Tuning a nanobody against a viral DUF616 protein

The target is a DUF616 domain-containing protein from a viral metagenome, possibly just one domain of it: MDLAFYTYFYGSNNNPAFYIPEIPTLKYKCYYFTNNMNMFNLLKNSNWIPIFDNKPINENLIASCMDGKDIKVLPHKNDVLQSHSYLCYLDNKLIHIDIDFVERYINNYFIQQNYALLLRVHQFVHESVWNEFKESMLQERYRIQSDQYRQYIKSQLDNGLSETTPTHCTCNFIIRNMKHEKINSINETWYQHIQECGIQDQISFFFVKQIYESYIFPYTESQYKQHQNRQQYNMMSLINNVTRIVM

The starting binder is a nanobody of 122 residues: QVQLQESGGGLVQAGGSLRLSCAVSGSISNIVLMDWYRQAPGKQRELVASLIRDGFIIYADSVKGRFTITRDNAKNTVYLQMNSLKPEDTAVYYCHARERDDDDDDYYSEYWGQGTQVTVSS

Computed backbone of the complex, before any changes:
């Protein structure tokens, strides 16, 4: 099938997300986008297809995260990605992706049915968007934007969207039907919401999913087996913060 | 394994104060947050205050400026100081802890206390 995988890293060499995982598979093309020349050169010695983006490196962590959101969320505007029928986005810390799962889900929900996106139901953050907000506050980078998240959430509630949902999703692994009639609209709406909400796109997706509910399939099966490197990306903040628990 | 034991609930007049305590026993090095929740009759359980690692604190809007969450590391105890109490604060208050935050679906454990009744009379 015409399927590709992609991830990105934007930022300086000192950014804790500076990491090259093993590729998801040798069966399909796996793209790694970066604005960091050192990362780009390291990727040449890997099985990833490196794509250099000449956006300036931003030393501010929030701005650096925002610089990559168009790669994550607007693949239909990307010259490399837009040609594929199906795309699988993954955070650059995810490893051991179950390729048989991805192929089966594309066949069942894109080919045999008419969904635009497949995302996993969050295993332990349920019901209220405020539970996602609280979960996000475990990470320092999200705490910086806490007031912006509160304002965004209140604005969405004032517009009549629901504070609760039966199915809240993670956004670290996204399977897209690039041929779906709604895919461009969903991607562009989500990107616009990210600009207002901030870097925690699980908060903005909580509301975007409500707008496009019938086109988004929330699945419960695990598509990967291990997250060691994701913990490592956040461990610097968590480990340091635990030793400084305030009285 | 973490165990939580609450105390300090009771009956108080409106405008009064109470201090809830949550004694934490067991292996605490992996605790990433400590919370107080409350549940009034006929209502959903709601977050009151959260003490996240590194001292970040979340308060429900309804209690901001009146309630204070704190921790005494020497006693392994988390407190909820409740001032200017209102009849609307009447509920069962629960202590909650979460061990080490893992990735999307690798969540270790949550622990709940048995609850302590707070009743605010008018």
């Amino acid at each position: 099938m015409d399927l590709a995988f992609y991830t990105y890293f934007y930022g300086s060499n000192n950014n804790p997300a500076f990491y090259i995982p093993e590729i998801p598979t040798l069966k399909y093309k796996c793209y790694y986008f970066t604005n960091n020349m050192n990362m780009f050169n390291l990727l040449k010695n890997s099985n990833w297809i490196p794509i250099f983006d000449n956006k300036p490196i931003n030393e501010n962590l929030i701005a650096s995260c925002m610089d990559g959101k168009d790669i994550k969320v607007l693949p239909h505007k990307n010259d490399v990605l837009q040609s594929h029928s199906y795309l699988c986005y993954l955070d650059n810390k995810l490893i051991h992706i179950d390729i048989d799962f991805v192929e089966r889900y594309i066949n069942n929900y894109f080919i045999q049915q008419n969904y635009a996106l497949l995302l996993r139901v969050h295993q332990f953050v349920h019901e209220s968007v405020w539970n996602e907000f609280k979960e996000s506050m475990l990470q320092e980078r999200y705490r910086i934007q806490s007031d912006q998240y509160r304002q965004y959430i209140k604005s969405q509630l004032d517009n009549g969207l629901s504070e609760t949902t039966p199915t809240h999703c993670t956004c670290n692994f996204i399977i897209r039907n690039m041929k779906h009639e709604k895919i461009n609209s969903i991607n562009e709406t989500w990107y616009q919401h990210i600009q207002e909400c901030g870097i925690q796109d699980q908060i903005s997706f909580f509301f975007v999913k409500q707008i496009y509910e019938s086109y988004i399939f929330p699945y419960t099966e695990s598509q990967y087996k291990q997250h060691q490197n994701r913990q490592q990306y956040n461990m610097m903040s968590l480990i340091n913060n635990v030793t400084r628990i305030v009285m | 394994q973490v165990q939580l034991q609450e105390s300090g609930g009771g009956l108080v007049q409106a405008g009064g104060s109470l201090r809830l305590s949550c004694a934490v026993s067991g292996s605490i090095s992996n605790i990433v947050l400590m919370d107080w929740y409350r549940q009034a009759p006929g209502k959903q359980r709601e977050l009151v205050a959260s003490l996240i690692r590194d001292g970040f604190i979340i308060y429900a809007d309804s209690v901001k400026g009146r309630f204070t969450i704190t921790r005494d590391n020497a006693k392994n105890t988390v407190y909820l100081q409740m001032n200017s109490l209102k009849p609307e604060d009447t509920a069962v208050y629960y202590c909650h802890a979460r061990e080490r935050d893992d990735d999307d679906d690798d969540y270790y454990s949550e622990y709940w206390g048995q609850g302590t009744q707070v009743t605010v009379s008018s």

The site is largely helical. Target residues Phe133, Met137 and Leu138 offer hydrophobic surface, flanked by the charges of Lys134, Glu135, Arg143, Arg150 and Lys154, with Gln123 and Phe124 on a loop nearby. At the start, the binder's CDR1 and CDR2 cover the hydrophobic patch, while its Asp35, Asp54, Asp61 and Arg98 form salt bridges with target Lys134, Arg143, Lys154 and Glu135, respectively.

All structures and binding effects here come from a computational model, not from experiments. Residues are numbered sequentially, without an antibody numbering scheme. Each step mutates the incumbent, the best binder so far, and is compared with it.

What does Gly55Asp + Phe56Ile do in CDR2? The pair is predicted to be severely damaging, and the starting design stays. Phe56 lies against target Met137 and Arg143, while Gly55 has no consistent partner. The variant cannot be placed reliably, so its contacts are unknown. Losing the aromatic ring could be responsible, as could losing the backbone freedom of glycine.

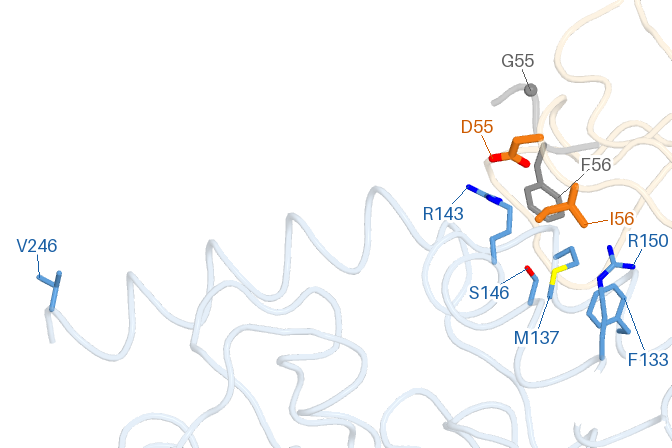
Gly55Asp + Phe56Ile, with old side chains in gray, new ones in orange and target residues, including Met137 and Arg143, in blue. Only one of the repeated predictions is pictured each time, with dashes for its possible hydrogen bonds; only those that persist from model to model count as bonds in the text.

How about Ile52Leu + Phe56Tyr in the same loop? The modelled interface improves greatly, making this the incumbent. Leu52 keeps isoleucine's contacts with target Met137 and Leu138, and Tyr56 keeps phenylalanine's with Met137 and Arg143. The binder settles differently, however, and its framework gains hydrogen bonds from Tyr37 to target Asn131 and from Gln44 to target Thr164. Subtle reshaping may let the whole face sit better, though neither mutation can be credited alone.

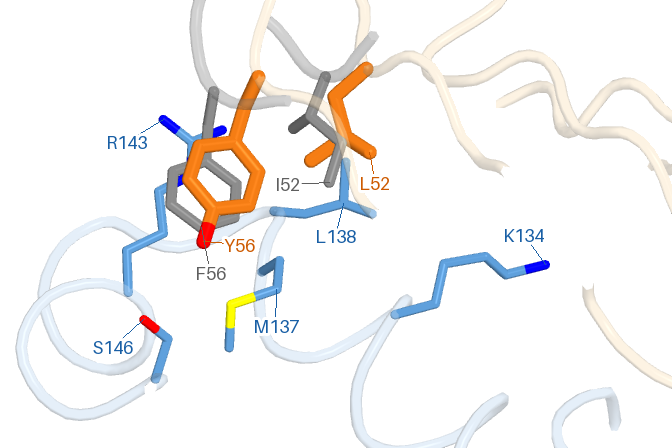
Ile52Leu + Phe56Tyr near target Met137, Leu138 and Arg143.

What follows from Leu52Thr + His96Tyr? Predicted affinity is much lower, and both are dropped. The smaller, polar Thr52 trades hydrophobic contact with target Met137 and Leu138 for a hydrogen bond to Arg143. In CDR3, His96 grazes target Lys134, whereas Tyr96 finds no lasting partner. The binder moves and loses the hydrogen bonds it has just gained. A polar contact seems poor compensation for uncovering the patch.

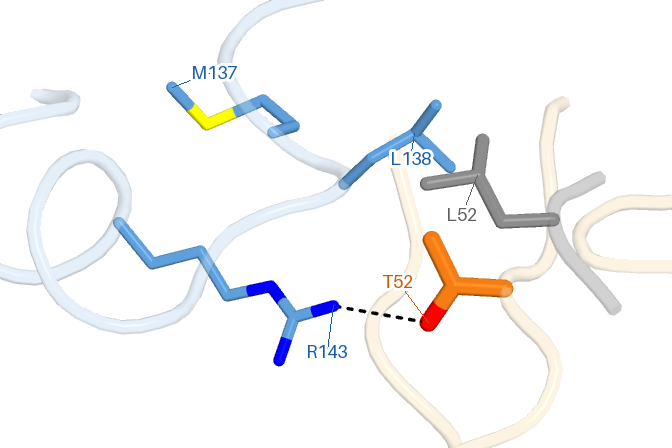
Leu52Thr beside target Met137, Leu138 and Arg143.

What happens to the acidic stretch of CDR3 with Asp103Thr + Asp106Gly? The change is predicted to be tolerated, with no clear gain, so the incumbent stands. Asp103 only brushes target Gln228, and Thr103 makes no regular contact. Position 106 skims target Gln123 and Phe124 either way. The binder adjusts, adding a hydrogen bond from its Tyr59 backbone to target Arg150. Both aspartates appear peripheral in this design.

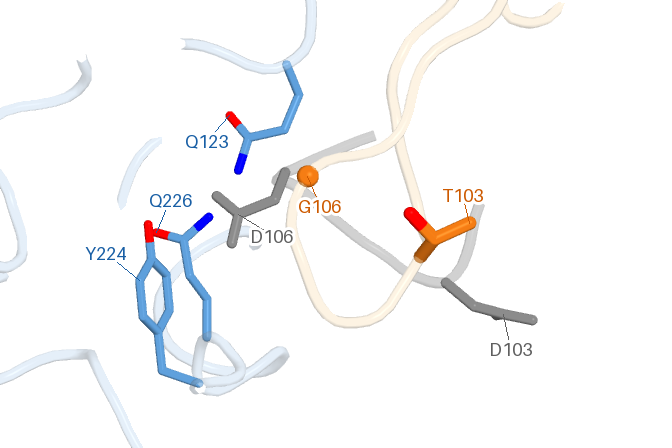
Asp103Thr + Asp106Gly with target Gln123, Tyr224 and Gln226.

How does Asp54Gly + Tyr108Glu fare? It underperforms badly in silico and is discarded. Gly54 gives up the CDR2 salt bridge to target Arg143. In CDR3, Glu108 still reaches target Phe124, as the tyrosine does, but brings a negative charge close to target Glu135, and the binder repositions. Lost attraction and added repulsion are both plausible causes.

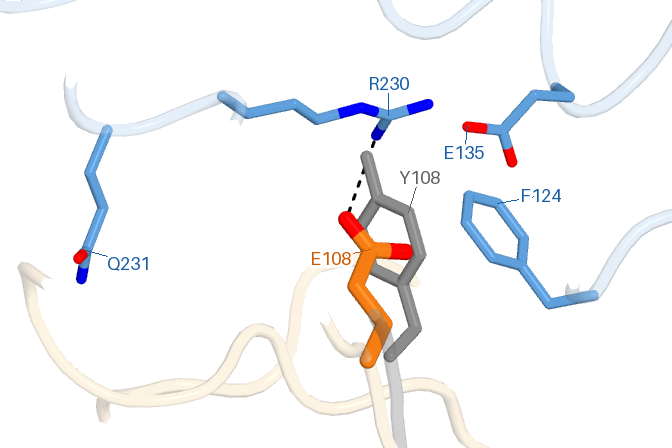
Tyr108Glu near target Phe124 and Glu135.

And Tyr59Trp + Tyr108Leu? This pair is computed to be unfavorable, leaving the incumbent in place. In CDR2, Tyr59's glancing contact with target Arg150 becomes a backbone hydrogen bond, which needs no particular side chain. Leu108 still meets target Phe124. The contacts do not explain the decline, although leucine may match that ring less well than an aromatic residue does.

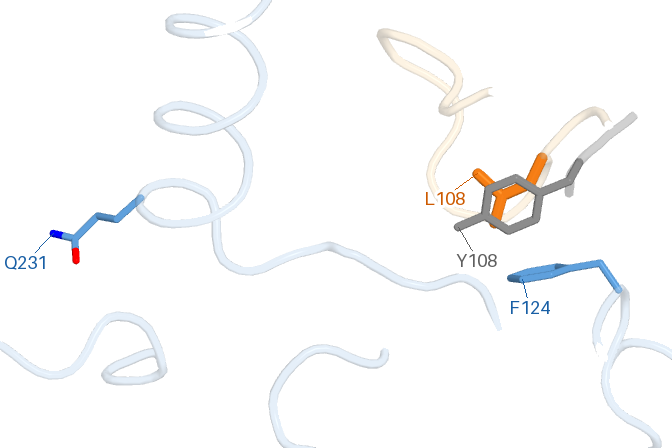
Tyr108Leu with target Phe124 and Gln231.

What comes of Arg98Phe + Tyr108Trp in CDR3? The variant outperforms the incumbent in silico and replaces it. Phe98 retains the arginine's contact with target Phe124 while surrendering its salt bridge to Glu135. The broader Trp108 covers target Gln123 as well as Phe124, and binder Arg100 now leans on Phe124 too. This cluster around the target's ring may outweigh both the lost bridge and the approach of binder Lys64 to the similarly charged target Arg150.

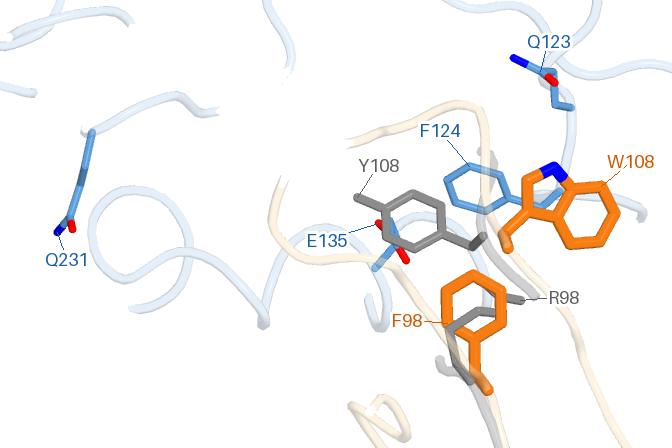
Arg98Phe + Tyr108Trp around target Gln123, Phe124 and Glu135.

Where does Arg100Tyr + Trp108Tyr lead? The modelled interface deteriorates, so neither is kept. Arg100 both contacts target Phe124 and pairs with Glu135, whereas Tyr100 merely brushes Gln231 and Asn234. Tyr108 holds on to target Gln123 and Phe124, even hydrogen bonding to the Gln123 backbone. As the binder moves, its Asp54 meets target Asn241 and its Asp104 loses packing against target Gln228. With Arg98 already gone, removing another partner for Glu135 may be costly.

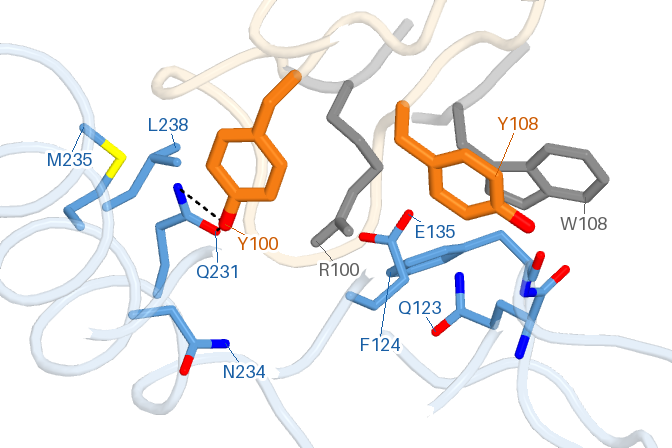
Arg100Tyr + Trp108Tyr with target Gln123, Phe124, Glu135 and Gln231.

What is the effect of Asp35Phe + Ser50His, in CDR1 and CDR2? It is computed to be highly unfavorable and is set aside. Both original residues touch target Lys134, with Asp35 neutralizing its charge. The model finds no convincing arrangement for the variant. Bulkier side chains probably crowd the lysine while depriving it of its acidic partner.

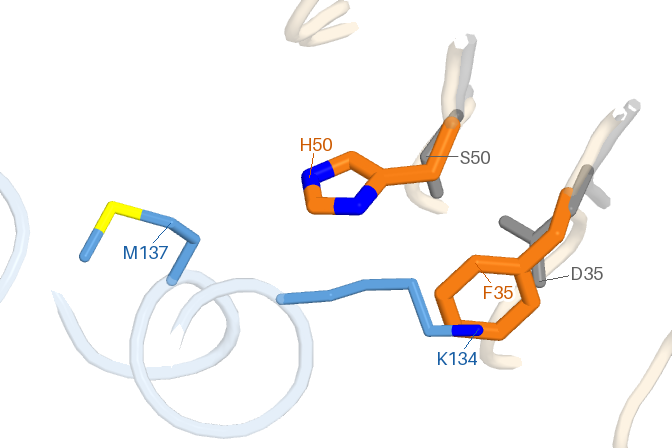
Asp35Phe + Ser50His laid onto the earlier design's pose, beside target Lys134 and Met137.

What about Ile58Tyr + Asp103Asn? Predicted affinity is lower, and the incumbent remains. Ile58 in CDR2 nestles against target Phe133, Lys134 and Met137. Tyr58 keeps Phe133 but otherwise reaches toward Trp130 and Arg150. Asn103 loses the hydrogen bond that Asp103 now makes to target Asn229. Binder Asp106 gains a salt bridge to target Arg120, but binder Leu33 and Ser50 slip off Lys134, and Asp104 off Gln228. The ring may be too large to preserve the fit around the lysine.

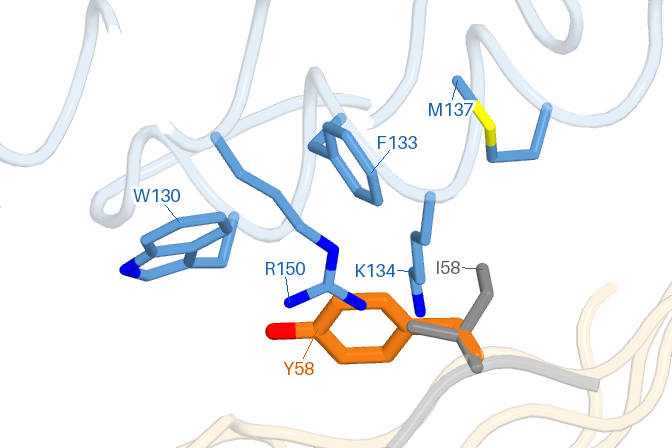
Ile58Tyr among target Trp130, Phe133, Lys134, Met137 and Arg150.

How does CDR3 respond to Arg100Lys + Asp104Tyr? Predicted affinity is essentially unchanged, and the pair is not adopted. Lys100 loses contact with target Phe124 but preserves the salt bridge to Glu135. Tyr104 exchanges a hydrogen bond to target Gln228 for a light touch on Asn229. This suggests that charge is what counts at 100, and that Asp104 is replaceable.

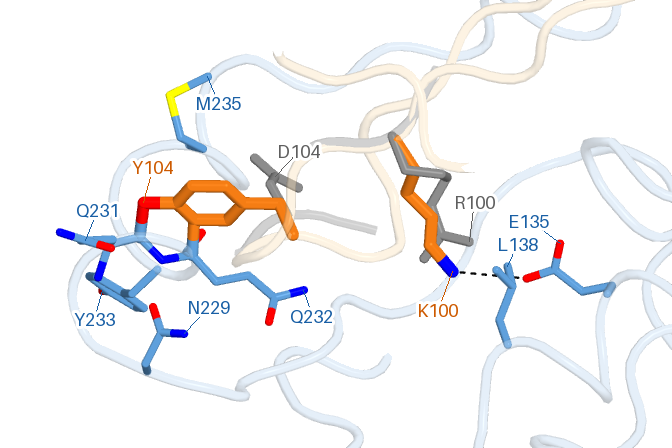
Arg100Lys + Asp104Tyr, with the old binder laid onto the new pose, near target Glu135 and Asn229.

What does Ile58Thr + Asp104Ser bring? It is predicted to be very damaging and is rejected. The mutations replace the residues facing target Phe133, Lys134 and Met137 on one side and Gln228 on the other, and no trustworthy complex emerges. Since Asp104 could be replaced in the previous step, suspicion falls on the smaller, more polar Thr58, though it is not tested alone.

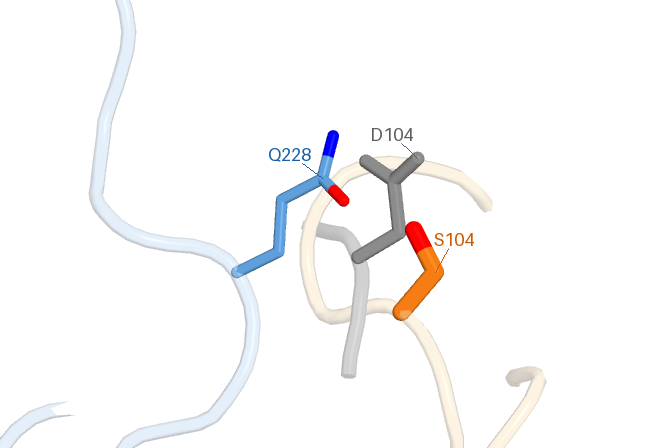
Asp104Ser laid onto the earlier design's pose, next to target Gln228.

How does Leu33Phe + Asp102Glu compare? It is predicted to be advantageous and becomes the incumbent. In CDR1, Phe33 lies against target Lys134 and Leu138, just as leucine does. Neither acid at 102 has a stable target contact, and binder Asp104 loses its packing with target Gln228. The contacts alone show no reason for the gain, but the ring may fill the space beside Leu138 more fully.

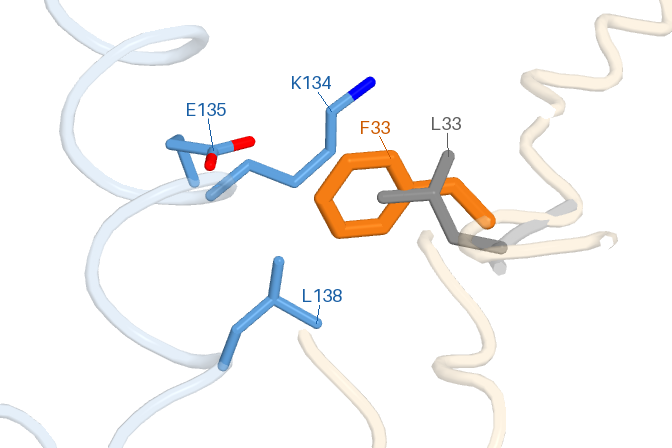
Leu33Phe beside target Lys134, Glu135 and Leu138.

What happens with Phe33Trp + Arg100Ser? The modelled interface deteriorates sharply, and the incumbent holds. Trp33 keeps target Lys134 and Leu138 and extends to Glu135. Ser100 abandons both the contact with target Phe124 and the salt bridge to Glu135. That fits the apparent need for a positive charge at 100, although tryptophan could also be too bulky at 33.

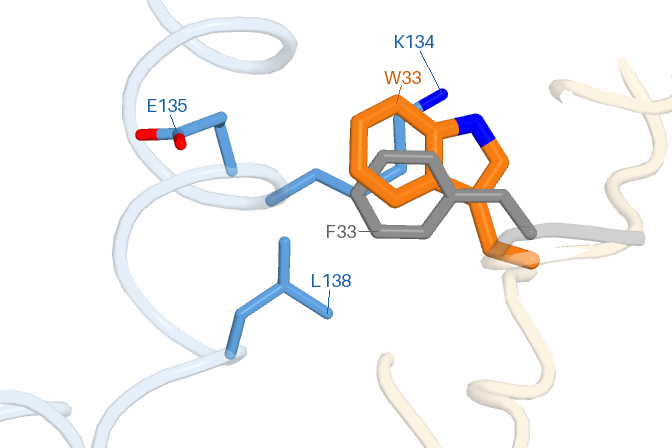
Phe33Trp with target Lys134, Glu135 and Leu138.

The best design carries Leu33Phe + Ile52Leu + Phe56Tyr + Arg98Phe + Asp102Glu + Tyr108Trp. It far outperforms the starting nanobody in silico, with a confidently modelled interface.

Its sequence is: QVQLQESGGGLVQAGGSLRLSCAVSGSISNIVFMDWYRQAPGKQRELVASLLRDGYIIYADSVKGRFTITRDNAKNTVYLQMNSLKPEDTAVYYCHAFERDEDDDDYWSEYWGQGTQVTVSS

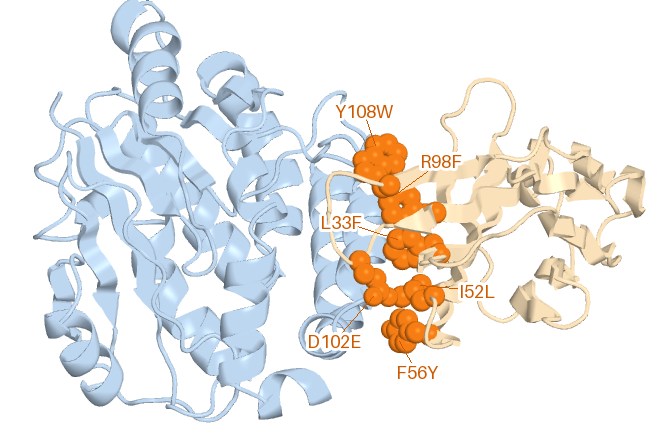
The final complex, with the target in pale blue, the binder in pale orange and side chains that differ from the start as orange spheres.

So what does this target want? Because the mutations come in pairs, preferences at single positions remain inferences. The predictions favor a well-fitted hydrophobic cover over target Phe133, Met137 and Leu138, supplied by binder Val32, Phe33, Leu52, Tyr56 and Ile58. They also favor aromatic residues at binder positions 98 and 108, against target Phe124.

Around these patches, the favored designs match charges: binder Asp35 with target Lys134, Asp54 with Arg143, Asp61 with Arg150 and Lys154, and arginine or lysine at 100 with Glu135. Framework Tyr37 and Gln44 add hydrogen bonds, while the acidic stretch of CDR3 looks more forgiving. The predictions argue against small polar residues at binder positions 52 and 58, a large ring at 58, extra bulk at 35 and 50, an acid at 108, and stripping the charge from 35, 54 or 100.